The target is an SRPBCC family protein from Actinomycetota.

Target sequence: MSRVQVVASVEVDRTPAEVFTYLADVARHGEWSPRPLRVEGAAPGAPAAEGARFTSYGWIPGDAEHRNEVEVTQSEAPTRLRLRSTDGPVVCHNDFTVTAHGRGSRVERVMELPRPAGLVGFVFPVIVRLVIRPDLAKGLRMLKERVETASATA

Starting minibinder sequence: DDDDDDDEEIEKELEKALSTFIKAMMLHEYINKYYPDDDEAEEVKKILDKMEFDAALRILELVKKKKK

The predicted pose of the binder on its target:
């Protein structure tokens, strides 16, 4: 089975611990989603623990009530958060890495999703490049903005 | 202004096309998983293949409009 990876990254002028604390607070993921997203089954205010499970709504653009189930498969503060998302037979992975970079951090997101079969498989890589990756990059820029402005009131 | 309204309409159409594409792909994967050797399911997959492809082309058309 073929899978496609989509990679985006951003530099954040805050420490890895500051970035990770916000990033791994999964109940707050809707705050930096470029499309409407809502999380249920997770309490805000702390990084999610490895093995935590929650429900996400809005992963299909234009369908704000479409849900999937999410498991935190790895949560290693301040460096690594991995999520496994499931909607029926469709499984996606999101792997966030936070590393020190200068006086700040670099956040990298690797999203892994199944490649569609058939004729659309020839067009899908173009959609990834022109639609999916820009959405991920925008989300990371929103994460940067939230973290860089929010930590002033610690 | 008028270009902000056009961008909003294009984004709504893009969301519709993305929704159609993803939902057709999900049903296609469902059939592949649960009906892998079913001859009648092959006819449904032809329909889904066309829906996915047409939606994908519409997505690309709308993305091109956004870049202007």
């Amino acid at each position: 089975m073929s899978r496609v990876q989509v990679v985006a990254s951003v530099e954040v002028d805050r420490t890895p611990a500051e970035v990770f604390t916000y990033l791994a607070d999964v109940a707050r993921h809707g705050e930096w989603s470029p499309r409407p997203l809502r999380v249920e089954g997770a309490a805000p205010g702390a990084p999610a623990a490895e093995g935590a499970r929650f429900t996400s709504y809005g992963w299909i653009p234009g369908d704000a009530e479409h849900r999937n189930e999410v498991e935190v498969t790895q949560s290693e503060a301040p460096t690594r958060l991995r999520l496994r998302s499931t909607d029926g037979p469709v499984v996606c992975h999101n792997d966030f890495t936070v590393t020190a970079h200068g006086r700040g951090s670099r956040v990298e997101r690797v999203m892994e999703l199944p490649r569609p079969a058939g004729l659309v498989g020839f067009v899908f890589p173009v959609i990834v490049r022109l639609v999916i990756r820009p959405d991920l990059a925008k989300g990371l820029r929103m994460l940067k903005e939230r973290v860089e402005t929010a930590s002033a009131t610690a | 202004d008028d270009d902000d309204d056009d961008d909003e309409e294009i984004e709504k159409e893009l969301e519709k096309a993305l929704s159609t594409f993803i939902k057709a792909m999900m049903l296609h994967e469902y059939i592949n998983k649960y009906y892998p050797d079913d001859d009648e399911a092959e006819e449904v997959k032809k329909i889904l293949d066309k829906m996915e492809f047409d939606a994908a082309l519409r997505i690309l058309e709308l993305v091109k409009k956004k870049k202007k």

All structures and binding effects described here come from computational prediction, not from experiment.

The first variant, Glu11→Gln with Phe21→Val in the binder's first helix, is predicted to be harmful relative to the reference (the best design so far, here the starting one). Binder Glu11 had formed a salt bridge with target Arg35, and Phe21 had rested against target Val120, Phe124 and Ile127. The variant cannot be placed reliably, but losing both a charge and a large ring could explain the decline.

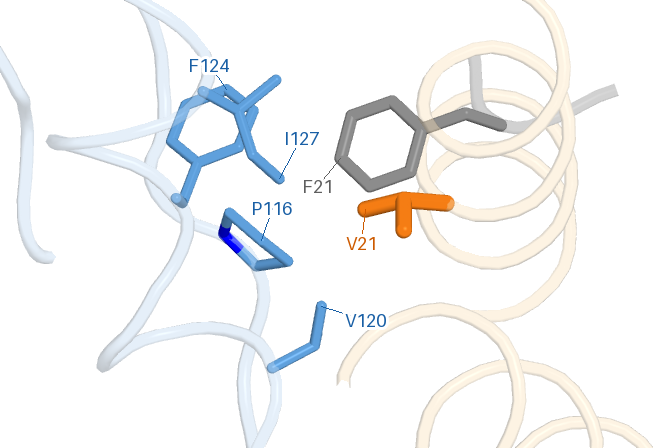
Phe21→Val near target Val120, Phe124 and Ile127, with the old side chain gray, the new one orange and target residues blue. Each close-up shows one of several predicted models, with close polar atoms joined by dashes; some don't hold up in repeat predictions, and the text doesn't count them.

Leu18→Tyr with Lys33→Ala is predicted to be very harmful. In the reference, the leucine meets target Pro61 and Val131, and the lysine meets target Pro89. Tyrosine may be too bulky here, though no dependable model of the complex emerges.

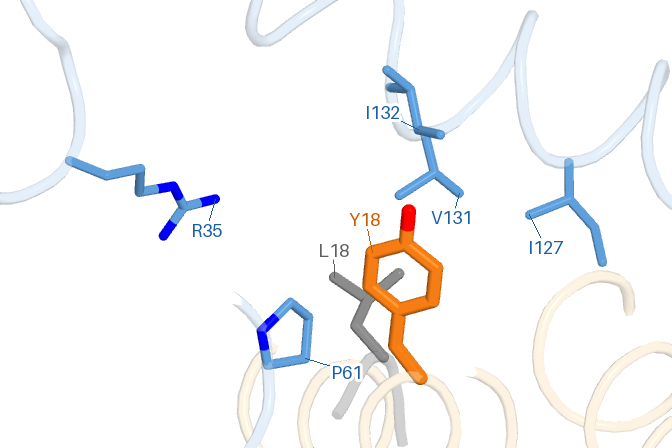
Leu18→Tyr near target Pro61 and Val131.

Together, Glu29→Gln, Phe53→Pro and Leu60→Ile are predicted to be harmful. The original residues contact, respectively, target Val90, Leu119 and the Val123/Val126/Ile127 patch. The new binding arrangement is uncertain; proline is a natural suspect because it can disrupt the binder's second helix.

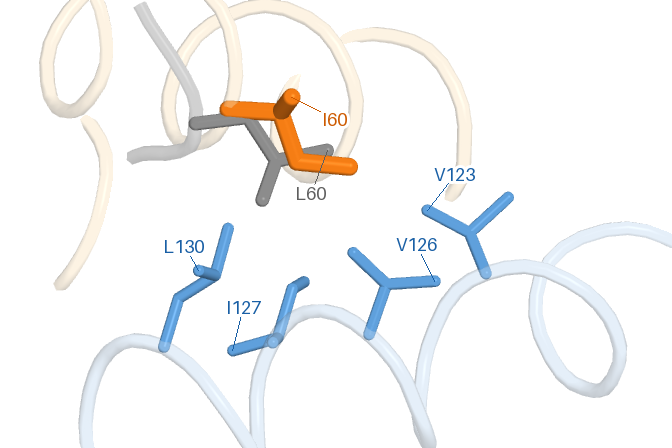
Leu60→Ile near target Val123, Val126 and Ile127.

Combining Glu29→Phe with Glu52→Met is predicted to be helpful, and this variant becomes the reference. The new phenylalanine keeps target Val90 and extends to the loop residues Pro114, Arg115 and Pro116. Methionine retains the contact with target Val120. Both swaps remove a charge from a largely nonpolar surface, which may outweigh binder Leu60 losing target Val126 and Ile127.

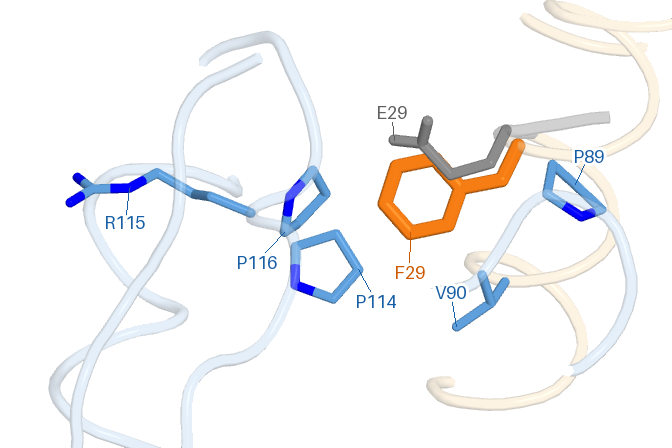
Glu29→Phe near target Val90, Pro114, Arg115 and Pro116.

The prediction for Phe29→His with Tyr30→Phe is harmful. Histidine touches target Met1 and Val90 but gives up the Pro114–Pro116 loop, while binder position 30 stays against target Pro89. The smaller, more polar ring probably covers the loop poorly.

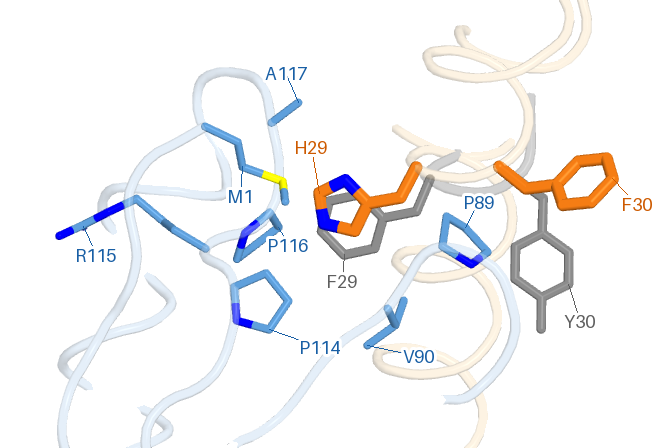
Phe29→His and Tyr30→Phe near target Pro89, Val90 and Pro114–Pro116.

Ser19→Ile plus Leu60→Ala is also predicted to be harmful. The isoleucine adds target Gly62 to the serine's contact with Pro61, but alanine leaves target Val123 and only grazes Leu130. Shortening the second helix's side chain may cost more than the loop contact returns.

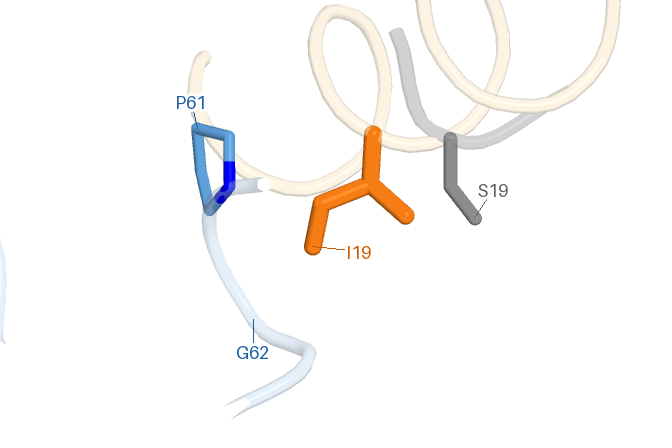
Ser19→Ile near target Pro61 and Gly62.

Pairing Met26→Tyr with Phe29→Leu has a harmful predicted effect. Where methionine touched target His66, tyrosine hydrogen-bonds to it and also reaches Asp87 and Val90. Leucine, however, meets only target Pro89 and Pro114, losing Val90, Arg115 and Pro116. The new hydrogen bond apparently cannot make up for the missing ring.

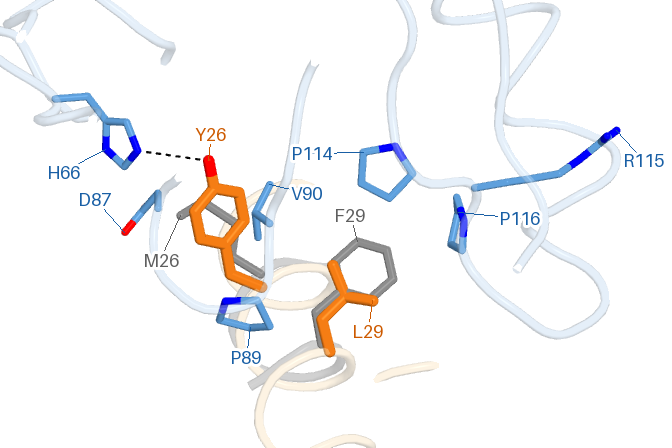
Phe29→Leu and Met26→Tyr near target His66, Val90 and Pro114–Pro116.

Glu15→Asp with Phe53→Met is predicted to be harmless, with no clear gain, so the reference stands. Aspartate keeps target Pro61 and trades Trp59 for a salt bridge to Arg35. Methionine keeps target Leu119 and adds Val120, suggesting that binder position 53 need not be aromatic.

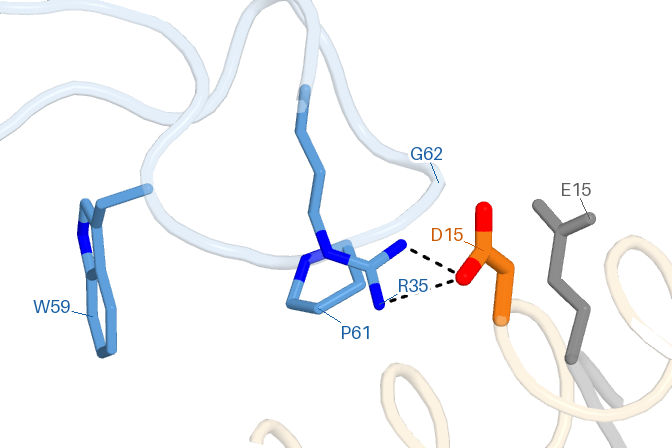
Glu15→Asp near target Arg35, Trp59 and Pro61.

The trio Ile22→Ala, Met25→Tyr and Lys33→Ala is predicted to be helpful and is carried forward as the reference. Tyrosine preserves methionine's contacts with target Pro116 and Phe124, and adds both packing and a backbone hydrogen bond at Pro114. Binder His28 now lies against target Pro116 and Ala117, hydrogen-bonding to the latter's backbone. Binder Ala22 only brushes target Pro61, while Ala33 still meets target Pro89. A firmer hold on the Pro114–Ala117 loop is the likely benefit, although no swap is tested alone.

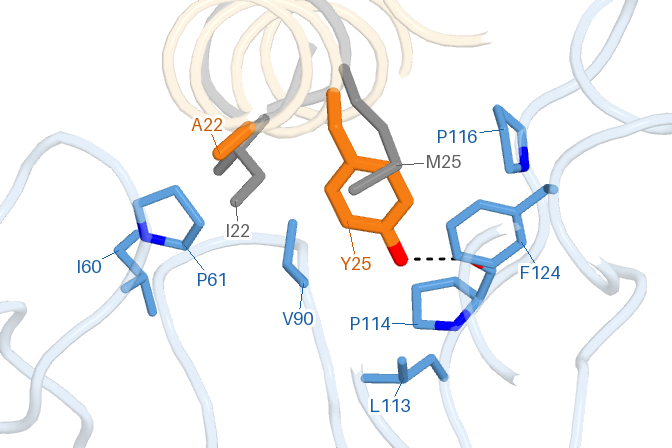
Met25→Tyr and Ile22→Ala near target Pro61, Pro114, Pro116 and Phe124.

A variant with Tyr25→Phe, Phe53→Val and Leu60→Phe is predicted to be very harmful. Without its hydroxyl, binder residue 25 loses target Pro114 and the hydrogen bond, and binder His28 leaves the loop too. Valine keeps target Leu119 and Val120, while the ring at binder position 60 exchanges target Val123 for Leu130. The lost backbone bonds are a plausible cause.

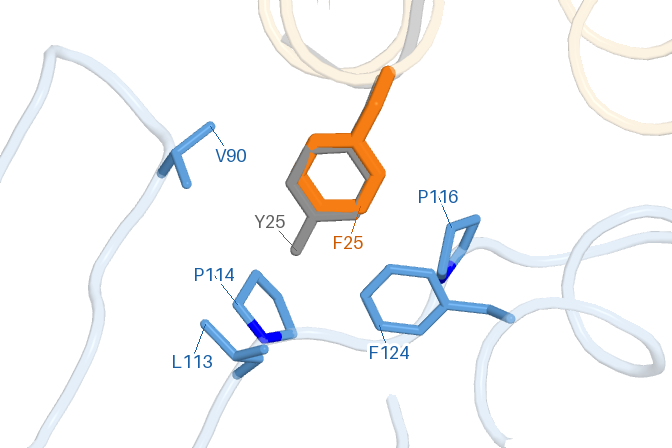
Tyr25→Phe near target Pro114, Pro116 and Phe124.

Phe53→Leu and Arg58→Lys together are predicted to be harmless, leaving the reference in place. Leucine covers target Leu119 and Val120 as phenylalanine did, and neither basic residue contacts the target consistently. Another sizeable hydrophobic side chain thus seems adequate at binder position 53.

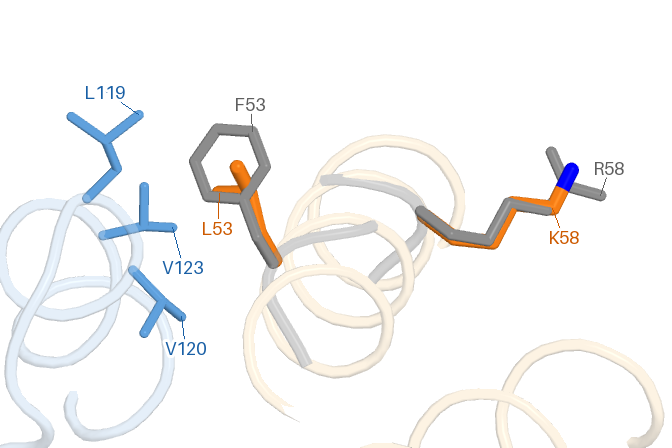
Phe53→Leu and Arg58→Lys, with target Leu119, Val120 and Val123.

For Ser19→Asp with Phe53→Glu, the predicted effect is very harmful. Aspartate settles against target Gly62, which serine only skimmed, but glutamate scarcely reaches target Leu119 and Val120. Binder His28 again loses the loop. A carboxylate is costly to strip of water and probably suits this greasy surface badly.

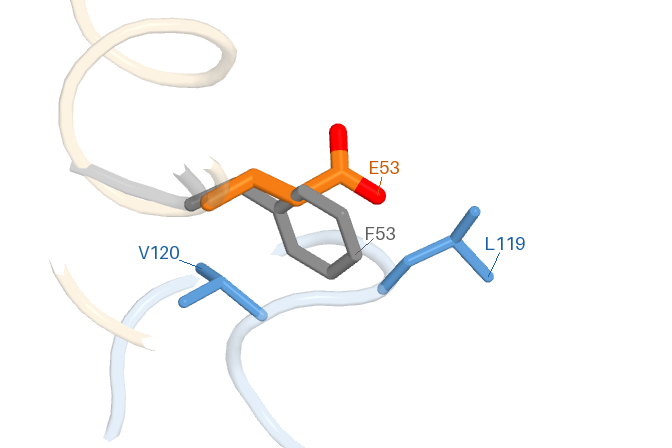
Phe53→Glu near target Leu119 and Val120.

Leu18→Ser, Ala56→Ser and Ile59→Met are jointly predicted to be harmful. Binder residue 18 keeps target Pro61 but loses Val131, which the new methionine picks up. Binder positions 56 and 59 both stay on target Ile127, while Leu60 loses target Val123. Placing small polar groups on hydrophobic surfaces may be the drawback.

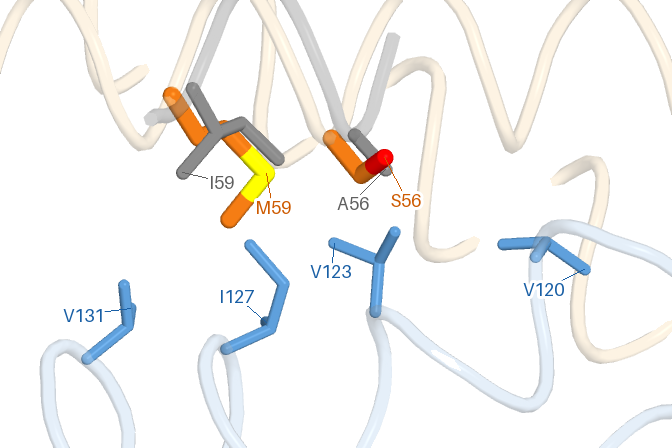
Ala56→Ser and Ile59→Met near target Ile127 and Val131.

Phe21→Tyr with Phe29→Ile is predicted to be very harmful. Tyrosine retains target Phe124, but isoleucine loses target Met1, Arg115 and Pro116 while gaining Pro89. Binder His28 also detaches from the loop. A compact, branched side chain seems unable to span the surface that phenylalanine covers.

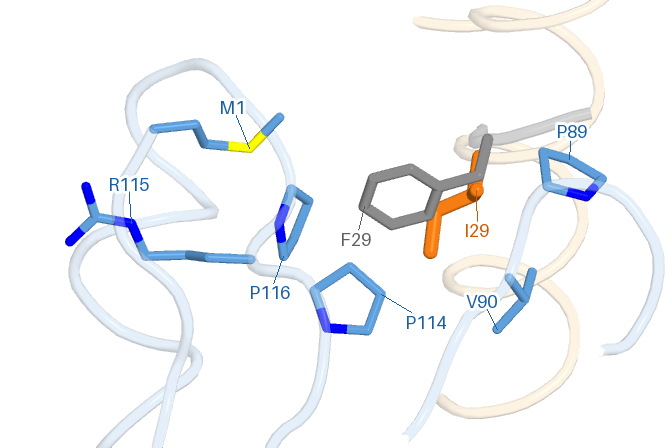
Phe29→Ile near target Pro89, Val90 and Pro114–Pro116.

A very harmful effect is likewise predicted for Phe21→Ile with Ala56→Asn. Isoleucine loses target Phe124 and finds no lasting partner. Asparagine adds target Val123 to alanine's contact with Ile127, but brings a polar amide among nonpolar groups. Binder Phe53 and Leu60 lose target Val120 and Val123, respectively, hinting that the second helix sits less well.

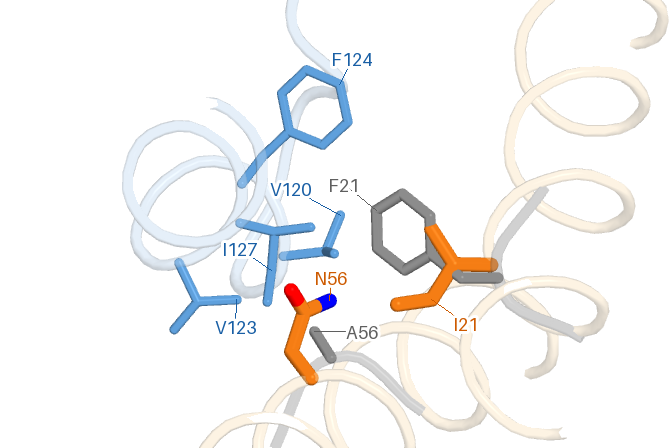
Ala56→Asn and Phe21→Ile near target Val123, Phe124 and Ile127.

The combination of Tyr25→Leu, Phe29→Ile and Ala56→Tyr is predicted to be very harmful. Leucine cannot hydrogen-bond to target Pro114 through its side chain, isoleucine loses target Arg115 and Pro116, and binder His28 lets go of the loop. The new tyrosine spreads over target Val123, Val126 and Ile127, apparently without compensating.

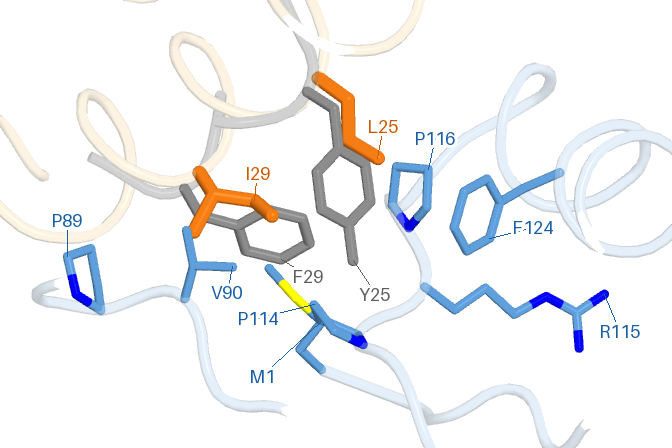
Phe29→Ile and Tyr25→Leu near target Pro114–Pro116 and Phe124.

With Phe53→Arg and Ile59→Leu, the prediction is again very harmful. Leucine preserves the contact with target Ile127, but arginine loses target Leu119 and hardly touches Val120, and binder His28 loses its loop contacts. Taken with the glutamate result, this suggests that neither charge suits binder position 53.

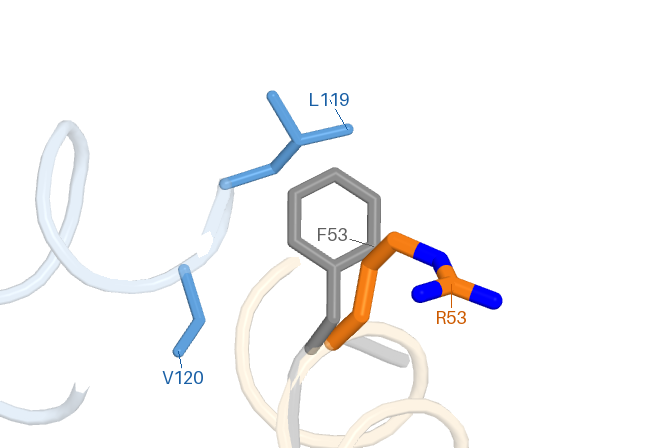
Phe53→Arg near target Leu119 and Val120.

Introducing Phe29→Arg, Tyr30→Arg and Leu60→His is predicted to be very harmful. Binder Arg30 gains a salt bridge to target Asp87, but Arg29 keeps only target Val90 and Pro114. The new histidine abandons target Val123, Val126 and Ile127 for a glancing contact with Leu130, and binder His28 leaves the loop. The salt bridge seems a poor exchange for so much nonpolar packing.

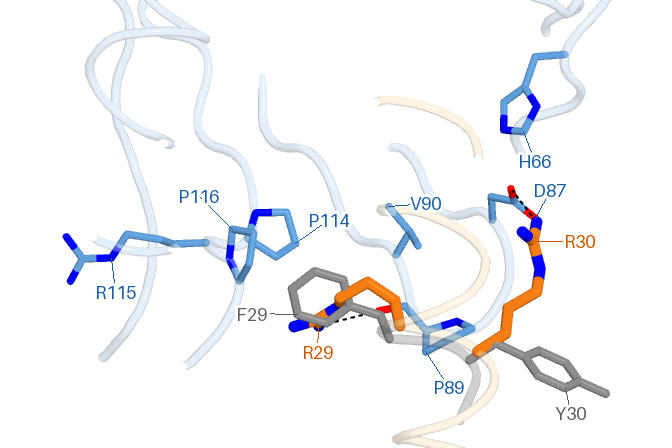
Phe29→Arg and Tyr30→Arg near target Asp87, Pro89, Val90 and Pro114–Pro116.

His28→Tyr with Leu60→Ile is predicted to be helpful and gives a new reference. Tyrosine keeps target Pro116 and the hydrogen bond to the Ala117 backbone, though it no longer packs against Ala117. Isoleucine holds target Val126 and Ile127 but loses Val123. The swapped residues' contacts do not explain the gain, which may come from binder Asp49 newly meeting target Gly118 and Leu119 and hydrogen-bonding to the Leu119 backbone. The result also supports proline as the problem in the earlier Leu60→Ile variant.

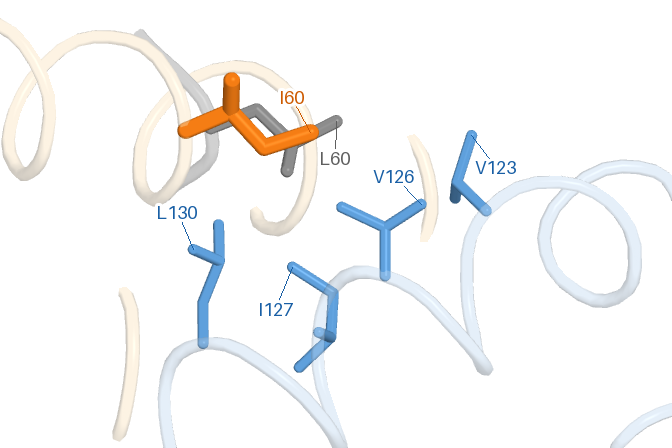
Leu60→Ile near target Val123, Val126 and Ile127.

That variant is the best overall, with a confidently modelled interface and predicted binding far better than the start's. It carries Ile22→Ala, Met25→Tyr, His28→Tyr, Glu29→Phe, Lys33→Ala, Glu52→Met and Leu60→Ile.

Final sequence: DDDDDDDEEIEKELEKALSTFAKAYMLYFYINAYYPDDDEAEEVKKILDKMMFDAALRIIELVKKKKK

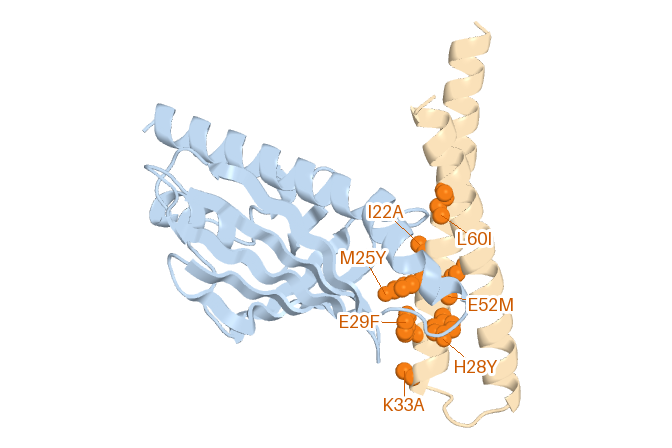
The final complex, with the target pale blue, the binder pale orange and side chains that differ from the start as orange spheres.

For this target, the predictions favor a hydrophobic binding face with hydrogen bonds to exposed backbone. On the binder's first helix, Phe29 spans target Val90 and Pro114–Pro116, while Tyr25 and Tyr28 pair ring packing with bonds to the backbone of target Pro114 and Ala117. Binder Phe21 covers target Val120 and Phe124, and Leu18 meets target Pro61 and Val131.

On the second helix, the predictions favor nonpolar side chains: methionine at 52, phenylalanine, leucine or methionine at 53, a small alanine at 56, and aliphatic residues at 59 and 60. These follow the target helix from Leu119 to Ile127, with binder Asp49 bonding to the backbone at its start.

The predictions disfavor charge or proline at binder position 53, replacing the rings at 21, 25 or 29 with aliphatic groups, and polar residues at 56 or 60. Because swaps were always combined, these preferences are inferences, but a new salt bridge or hydrogen bond did not appear to repay lost coverage of the target's Pro114–Ala117 loop.